An arginine on a strand of the DUF4176 domain-containing protein from Clostridium marks this binding site. A run of hydrophobic residues follows it along the strand, and a charged loop and the target's N-terminal segment complete the surface. All structures and binding effects described here are computed predictions, not experimental measurements.

Target sequence: MVKLLPLGSVVIIDTEKSEKILIVGRLVRKDIDSNVFDYCGVRAPLGLNGEELVMFNHEDVKRLMFVGFQDEDELVYSATITKQREDVKKNNTKY

Starting antibody Fv: VH: QVQLQESGPGLVKPSQTLSLTCSFSGFSLGNGAYEVGWIRQPSGKGLEWLAYIAGYDIEGYNPSLKSRLTISKDTSKNQVSLKITSVTAADTAVYFCARTSSLNFDYWGQGTLVTVSS VL: DIQMTQSTSSLSASVGDRVTITCRASQRISNDLAWYQQKPGKAVKLLIYYASKLRSGVPSRFSGSGSGTDYTLTISSLQQEDFATYFCQQSYSVAYTFGQGTKLEIK

Computed backbone of the complex, before any changes:
């Protein structure tokens, strides 16, 4: 099972650009017909600035710069999201 | 307070697998953003980064060596291990483990010499 | 991958001298550059990160500068304990790379 990073985590996903991404969403899709991505984020330090969100998967993370806030609510929700991710990824593979 | 120490076999024969262990204290790879990485230095030469491992099963490898490298961790023991398969004389070096904080190697071990010789 | 070049492999200097060591990246690296000091028998020490930020506990005679592809480590008044090998390292790419080192020797 892949444990997803908390919201507010900062990562690098591109090997050629030192572009930091702030994670603001998990298990997201761009529209009804697209695959589910593990994460969406905004470019740090710019933040939410009207540009499209960056969609990516856990396997795309090349560096972990900062781990976001972790309280009891996050620990409980992380377990839920981990299970939901497994179900979503299975369905995407098998239709 | 932060300390890292390498241990390794000293001498390895060509074609065998080299196994290294980094034991550390003063920090954890649990849910933090620290990395433990491996860097090597052949005699009289520069430093070559090999691999890192962090929390959340995030790991990375030097692309030129990726097919031969496996990094792993045991968080309960504060240990990180590196395996290098199919070694040759070119793998003779001092091997360091080091911690990163924000991608800077801020604490290093003393290094352990590994010689590949028949 | 990003190649880091330290054009001078060895540099001779005297105590009290001002010394500069240079490092050039094969592409722009957005100040994601660190400097390290290596002495025989001692753990490698981080001196400078993010091109110009002095690590806590490092003497103020050490400074870093540069941008883009060209970076410099400066020791303003060389001390006996500063004779060592100095390496630059980029962290812009996920594949960290180091310069080949500059050995600073007593003249």
């Amino acid at each position: 099972m892949v444990k997803l990073l908390p919201l507010g985590s900062v990562v690098i996903i591109d090997t050629e650009k030192s572009e930091k991404i702030l994670i603001v969403g998990r298990l997201v899709r761009k529209d009804i017909d697209s695959n589910v991505f593990d994460y969406c984020g905004v470019r740090a330090p710019l933040g939410l600035n009207g540009e499209e969100l960056v969609m990516f998967n856990h396997e795309d993370v090349k560096r972990l710069m900062f781990v976001g806030f972790q309280d009891e609510d996050e620990l409980v929700y992380s377990a839920t999201i981990t299970k939901q991710r497994e179900d979503v990824k299975k369905n995407n593979t098998k239709y | 307070q932060v300390q890292l120490q390498e241990s390794g076999p000293g001498l390895v024969k060509p074609s065998q697998t080299l196994s290294l262990t980094c034991s550390f204290s003063g920090f954890s790879l649990g849910n933090g953003a620290y990395e433990v990485g491996w860097i090597r230095q052949p005699s009289g030469k520069g430093l070559e980064w090999l691999a890192y491992i962090a929390g959340y099963d995030i790991e990375g490898y030097n692309p030129s060596l990726k097919s031969r490298l496996t990094i792993s961790k045991d968080t309960s023991k504060n240990q990180v291990s590196l395996k290098i398969t199919s070694v040759t004389a070119a793998d003779t070096a001092v091997y360091f483990c080091a911690r990163t904080s924000s991608l800077n190697f801020d604490y290093w071990g003393q290094g352990t010499l590994v010689t590949v010789s028949s | 991958d990003i190649q880091m070049t330290q054009s001078t492999s060895s540099l001779s200097a005297s105590v009290g001298d001002r010394v500069t060591i240079t490092c050039r990246a094969s592409q722009r690296i957005s100040n994601d550059l660190a400097w390290y000091q290596q002495k025989p028998g001692k753990a490698v020490k981080l001196l400078i990160y993010y091109a110009s930020k002095l690590r806590s506990g490092v003497p103020s005679r050490f400074s870093g500068s540069g941008s883009g592809t060209d970076y410099t480590l400066t020791i303003s008044s060389l001390q006996q304990e500063d004779f060592a090998t100095y390496f630059c390292q980029q962290s812009y790419s996920v594949a960290y790379t180091f310069g080949q080192g500059t050995k600073l020797e007593i003249k």

Numbering runs sequentially along each chain instead of following an antibody scheme. Binder residues are labelled VH or VL.

In the starting design the arginine, target Arg63, forms a salt bridge with VH Glu35 and hydrogen bonds with VH Tyr52, VL Tyr96 and the backbone of VL Val94. VH Ala33, VH Ile58 and VH Leu103 cover the hydrophobic run, VH Tyr56 meets the N-terminal segment, and VL Tyr92 lies against the charged loop. This design is the first running best.

## Variant 1: VH 58 and VL 96

Changing VH isoleucine 58 to serine and VL tyrosine 96 to lysine makes the predicted hold on the target far looser. The isoleucine sits against target His58, Val61 and Leu64, while the tyrosine rests on Arg63 and hydrogen-bonds to it. The variant cannot be placed reliably. Lost hydrophobic contact and a positive charge beside the arginine are both plausible causes.

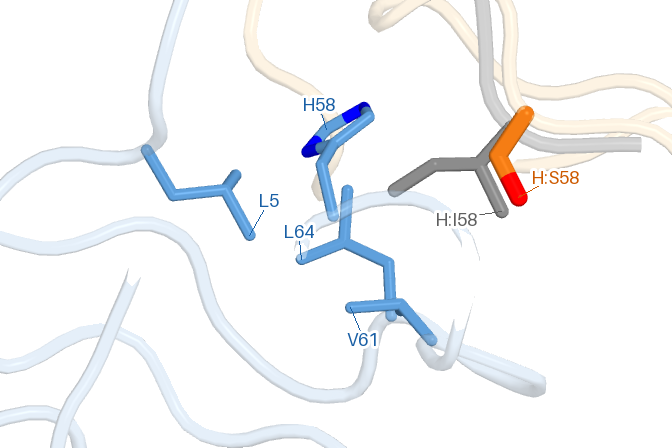
VH isoleucine 58 (gray) to serine (orange), overlaid on the earlier pose, with target Leu5, His58, Val61 and Leu64 in blue. Throughout, dashed lines are the polar contacts of just the one model drawn; the description keeps to bonds found in a majority of the models.

## Variant 2: VH 103 and VL 92

Mutating VH leucine 103 to arginine and VL tyrosine 92 to arginine sharply decreases predicted affinity. The leucine lies against target Arg63 and Met65, and the tyrosine against Lys17 and Ser18. No dependable complex emerges. Each mutation puts a positive charge near a basic target residue, so repulsion could arise at either position.

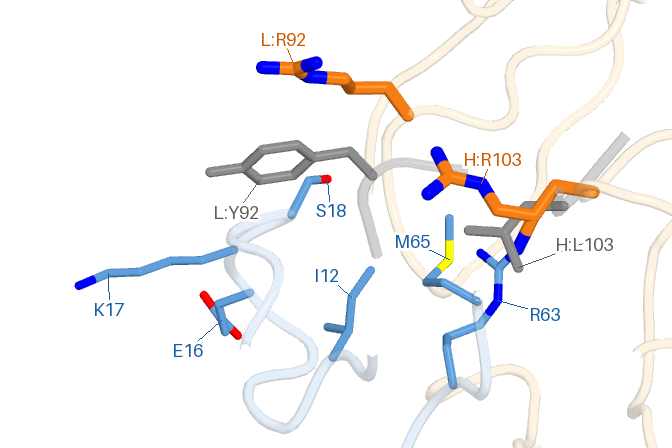
VH leucine 103 and VL tyrosine 92 to arginine, with target Glu16, Lys17, Ser18, Arg63 and Met65.

## Variant 3: VH 33

VH alanine 33 to tyrosine appears, in the model, to impair binding severely. The alanine, in CDR-H1, fits against target Leu64, Met65 and Phe66. With tyrosine the binding geometry becomes uncertain, probably because a space that suits a methyl group cannot hold a ring.

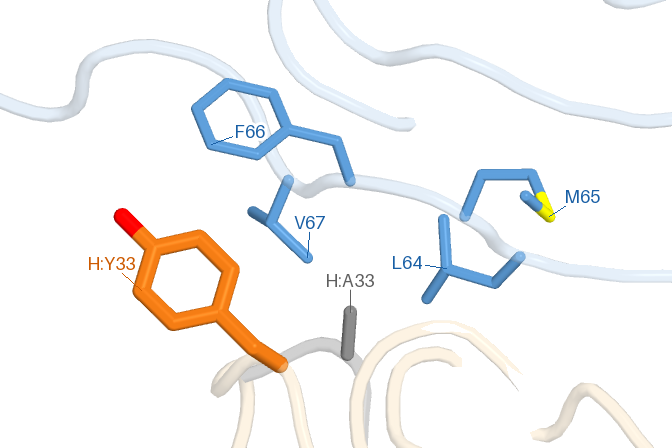
VH alanine 33 to tyrosine, beside target Leu64, Met65, Phe66 and Val67.

## Variant 4: VH 56

The VH tyrosine 56 to proline mutation is predicted to hurt binding badly. This CDR-H2 tyrosine spreads across target Lys3, Leu4, Leu5, Pro6 and Val67, hydrogen-bonding to Gln70 through its side chain and to target His58 through its backbone. The variant has no trustworthy pose. Proline removes the broad aromatic surface and may also distort the loop.

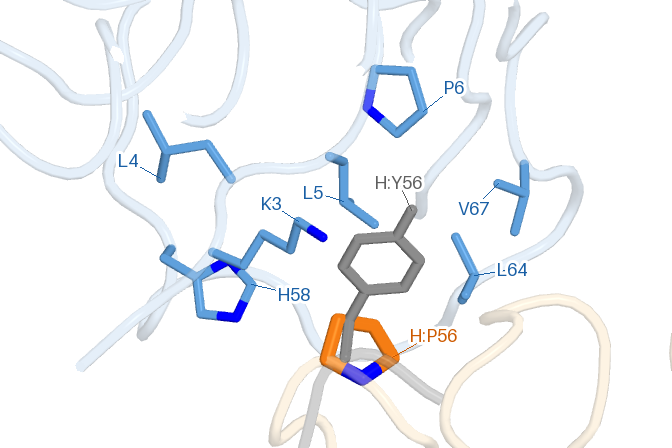
VH tyrosine 56 to proline, with target Lys3 through Pro6, His58, Leu64 and Val67.

## Variant 5: VH 52

With VH tyrosine 52 changed to glutamate, the modelled hold is looser. The tyrosine hydrogen-bonds to the backbone of target Lys62 and to Arg63, and also leans on that arginine. Glutamate only grazes Lys62. An acid might seem suited to these basic residues, but it apparently lacks the reach and surface to replace the tyrosine.

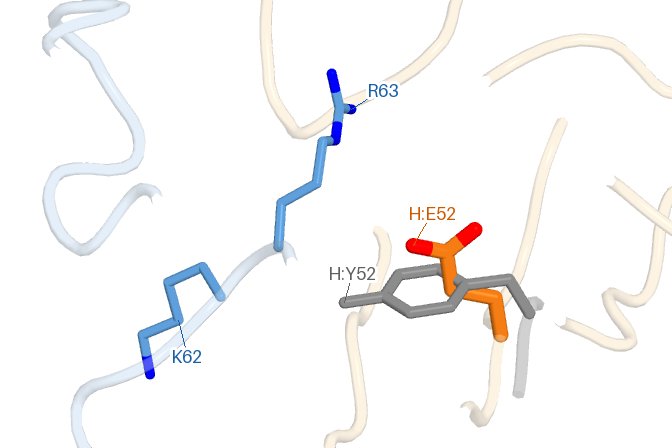
VH tyrosine 52 to glutamate, near target Lys62 and Arg63.

## Variant 6: VH 102

Within CDR-H3, VH serine 102 to aspartate increases predicted affinity. The serine has no lasting contact with the target, and the aspartate merely brushes Met65, so the contacts do not explain the gain. Longer-range attraction to the basic part of the strand is one possibility. This variant becomes the running best.

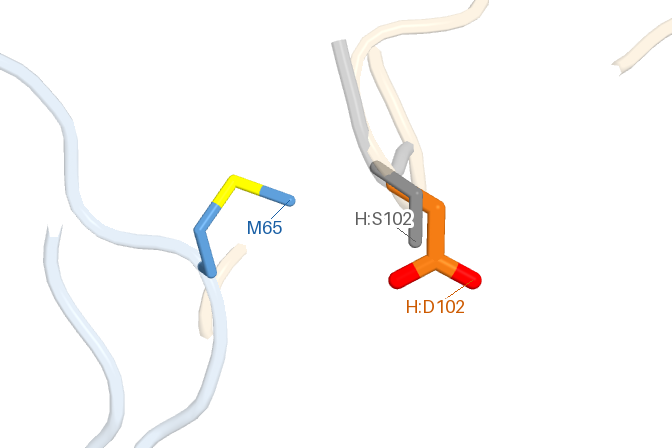
VH serine 102 to aspartate, with target Met65.

## Variant 7: VH 58 and VL 96

VH isoleucine 58 to aspartate, together with VL tyrosine 96 to asparagine, appears to impair modelled binding greatly, leaving no reliable pose. Aspartate would bring a charge against target Val61 and Leu64, and asparagine is probably too short to take over the tyrosine's contact with Arg63. As in variant 1, the two effects cannot be separated.

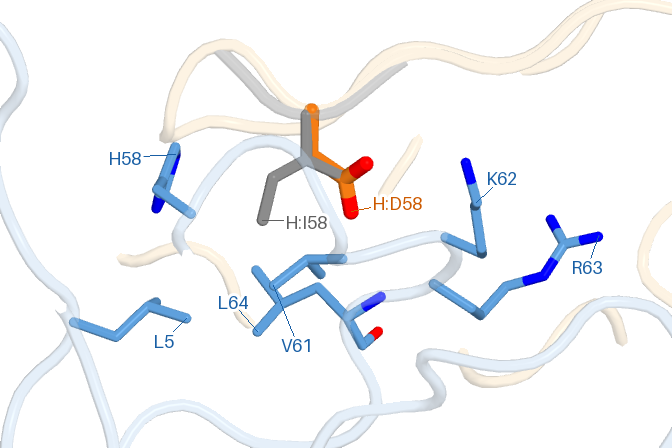
VH isoleucine 58 to aspartate, overlaid on the earlier pose, with target Leu5, His58 and Val61 through Leu64.

## Variant 8: VH 52 and VH 55

Combining VH tyrosine 52 to tryptophan with VH glycine 55 to valine hurts predicted binding severely. Tryptophan lies against target Lys62 and Arg63 but lacks the hydrogen bond to the Lys62 backbone. Valine skims Leu64, as glycine does, and also Val67.

Contacts shift elsewhere too: despite some gains, VH Tyr56 loses target Val67 and VH Leu103 loses Met65. The larger ring, the loss of glycine's flexibility, or both may reseat the binder.

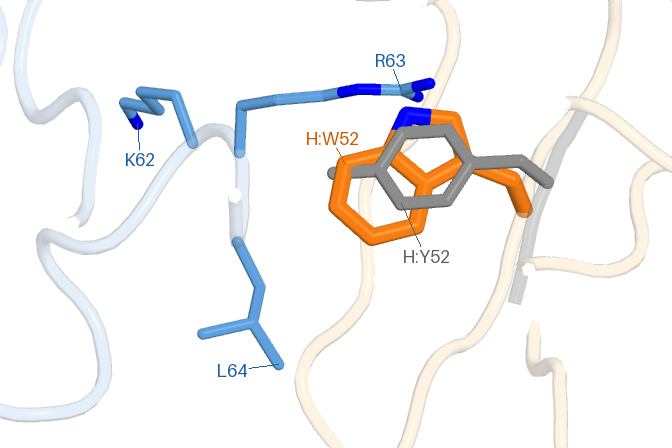
VH tyrosine 52 to tryptophan, beside target Lys62, Arg63 and Leu64.

## Variant 9: VH 56

Changing VH tyrosine 56 to phenylalanine leaves the predicted hold about the same. The ring keeps its packing, and the backbone keeps its bond to target His58. The hydrogen bond to Gln70 disappears, while VH Ile58 picks up target Leu5. This suggests that the ring matters much more than the hydroxyl. The running best retains tyrosine.

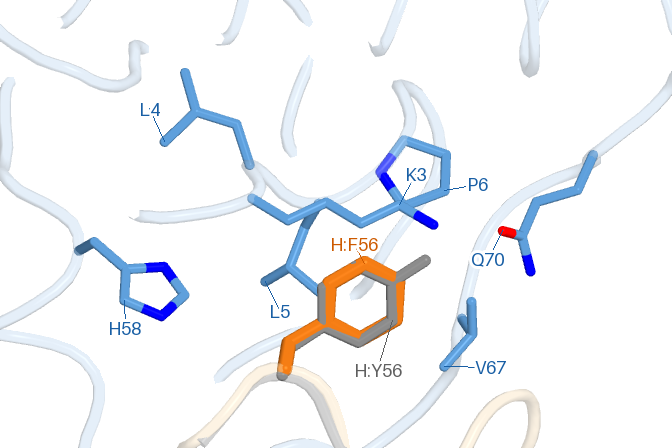
VH tyrosine 56 to phenylalanine, with target Lys3 through Pro6, His58, Val67 and Gln70.

## Variant 10: VL 96

Within CDR-L3, VL tyrosine 96 to tryptophan decreases computed affinity. Tryptophan still rests on target Arg63 but no longer hydrogen-bonds to it. Here the hydroxyl seems to count: it can accept a hydrogen bond from arginine, whereas the indole NH is a donor. The extra bulk may also contribute.

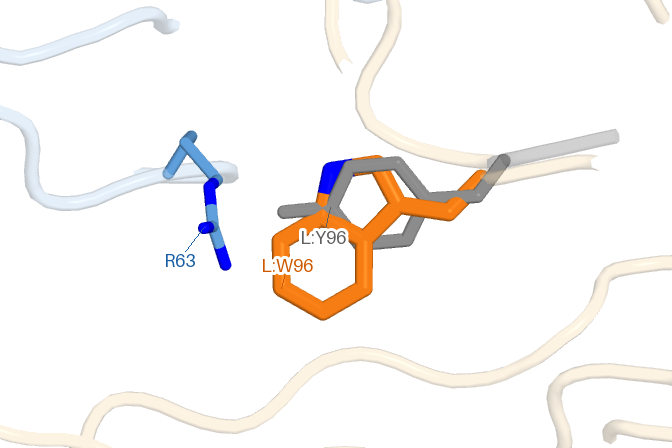
VL tyrosine 96 to tryptophan, next to target Arg63.

## Variant 11: VH 31 and VL 53

VH asparagine 31 to isoleucine, paired with VL lysine 53 to asparagine, appears to improve binding in the model. VH Asn31 sits against target Gln70, while the isoleucine makes only glancing contact with Val67 and Gln70. Neither residue at VL 53 touches the target consistently. These contacts offer no clear explanation, and neither mutation can be credited alone. Both enter the running best.

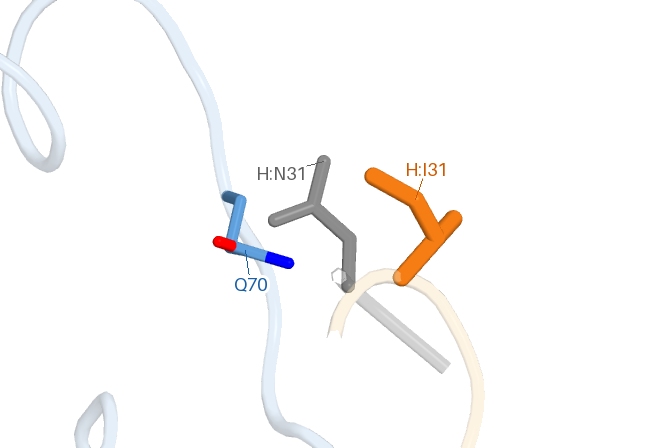
VH asparagine 31 to isoleucine, with target Gln70.

## Variant 12: VL 94

The VL valine 94 to threonine mutation helps predicted binding and is carried forward. Valine contacts target Thr15 and Lys62, with a backbone hydrogen bond to Arg63. Threonine, similar in shape but polar, sits against Thr15 and Arg63 and bonds backbone to backbone with Thr15.

Target Arg63 also changes partners. It gains hydrogen bonds to the backbones of VL Ser91 and VL Ser93, and gives up the VH Glu35 salt bridge and its contacts with VH Tyr52. The benefit may come from this closer fit with CDR-L3.

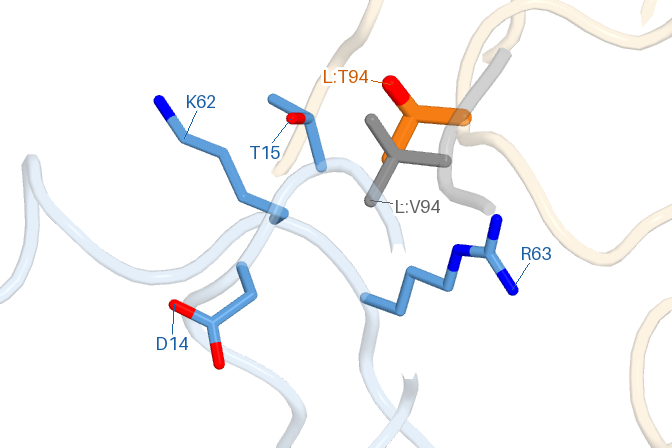
VL valine 94 to threonine, among target Asp14, Thr15, Lys62 and Arg63.

## Variant 13: VL 91

Changing VL serine 91 to glutamate loosens the predicted hold. The serine's backbone bond to target Arg63 goes, as does that of VL Ser93, and the glutamate hardly reaches target Ser18. The VH Glu35 salt bridge returns, along with other small gains, without making up the difference. Arg63 seems better accommodated by the CDR-L3 backbone.

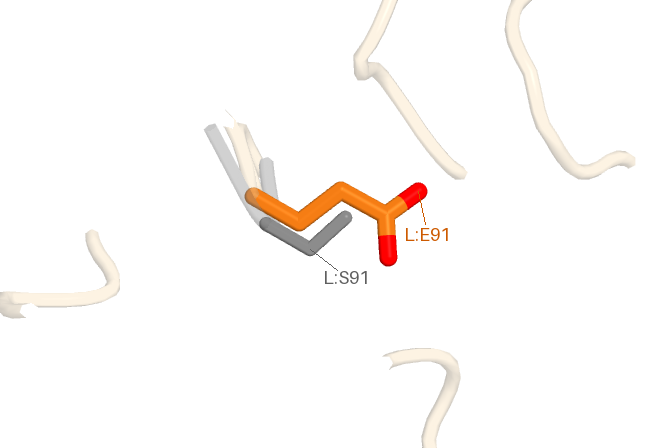
VL serine 91 to glutamate, with no target residue near enough to be drawn.

## Variant 14: VH 33

VH alanine 33 to methionine greatly decreases expected affinity. Methionine keeps target Met65 and Phe66 but loses Leu64. Across the interface, new contacts form with Arg63, but VL Tyr92 stops packing against target Glu16 and Lys17, and VL Thr94 loses its bond to Thr15. As with tyrosine here, added bulk probably prevents close seating on the strand.

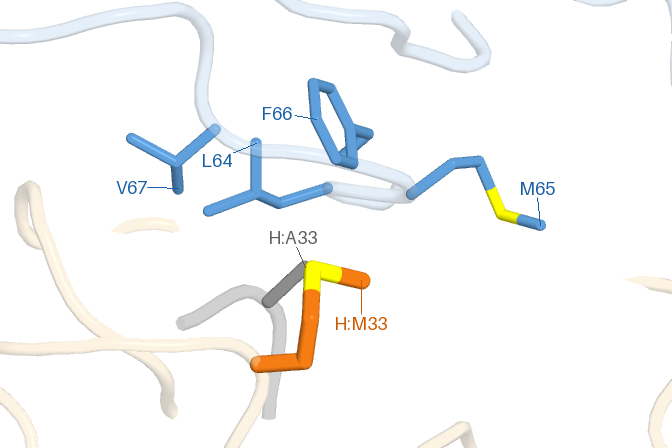
VH alanine 33 to methionine, beside target Leu64, Met65, Phe66 and Val67.

## Variant 15: VL 92 and VL 93

VL tyrosine 92 to arginine plus VL serine 93 to arginine appears to impair computed binding. Both arginines contact target Glu16, and VL Arg92 forms a salt bridge with it and a backbone bond with Lys17. However, the tyrosine's packing against Lys17 disappears, along with the backbone bonds from VL 91, 92 and 93 to Arg63. VH contacts with target Met65 and Phe66 also thin out. The new charge pair seems too little compensation.

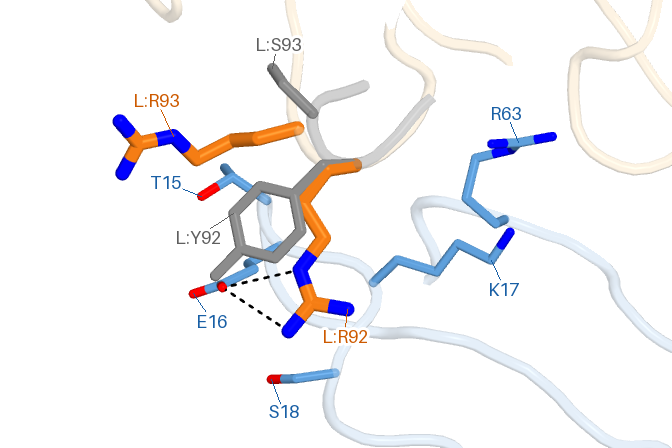
VL tyrosine 92 and VL serine 93 to arginine, with target Thr15 through Ser18 and Arg63.

## Variant 16: VH 56

The VH tyrosine 56 to valine mutation hurts modelled binding badly, and no convincing complex results. Valine is hydrophobic but presumably too small to span the surface formed by target Lys3 through Pro6 and Val67. Together with the proline and phenylalanine variants, this points to a need for an aromatic ring.

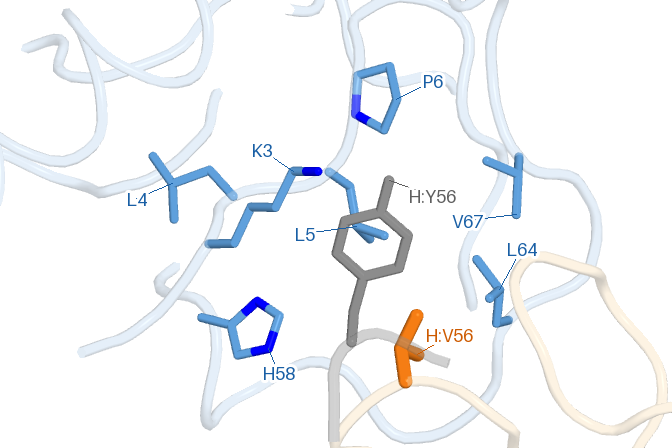
VH tyrosine 56 to valine, with target Lys3 through Pro6, His58, Leu64 and Val67.

## The resulting design

Variant 12 ranks highest overall and is predicted to bind far better than the starting design. It carries VH asparagine 31 to isoleucine, VH serine 102 to aspartate, VL lysine 53 to asparagine and VL valine 94 to threonine. Its interface is modelled with confidence.

Final sequence: VH: QVQLQESGPGLVKPSQTLSLTCSFSGFSLGIGAYEVGWIRQPSGKGLEWLAYIAGYDIEGYNPSLKSRLTISKDTSKNQVSLKITSVTAADTAVYFCARTSDLNFDYWGQGTLVTVSS VL: DIQMTQSTSSLSASVGDRVTITCRASQRISNDLAWYQQKPGKAVKLLIYYASNLRSGVPSRFSGSGSGTDYTLTISSLQQEDFATYFCQQSYSTAYTFGQGTKLEIK

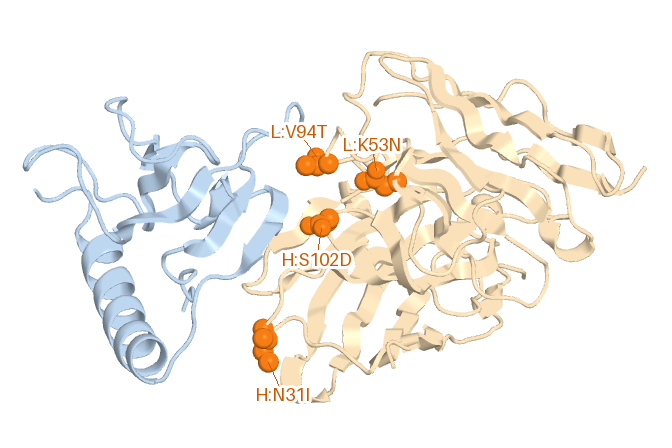
The whole final complex, with the target pale blue, the binder pale orange and side chains that differ from the start as orange spheres.

## What the target wants

On the hydrophobic side of the site, the predictions favor an aromatic ring at VH 56, either tyrosine or phenylalanine, and a residue as small as alanine at VH 33. Nonpolar side chains at VH 58 and VH 103 also look preferable, though that evidence comes only from paired mutations.

Around target Lys62 and Arg63, they favor well-placed hydrogen bonds over simple charge matching. Tyrosine at VH 52 reaches the Lys62 backbone, the backbone of VL 91 to 93 holds Arg63, and VL Tyr92 and VL Thr94 engage the loop from target Thr15 to Lys17. Tyrosine also outranks tryptophan at VL 96. At the edges, VH Asp102 and the pairing of VH Ile31 with VL Asn53 are favored for reasons the contacts leave open.

The predictions argue against bulk at VH 33, losing the ring at VH 56, glutamate at VH 52 or VL 91, and the tested combinations that add positive charge to CDR-L3 or CDR-H3.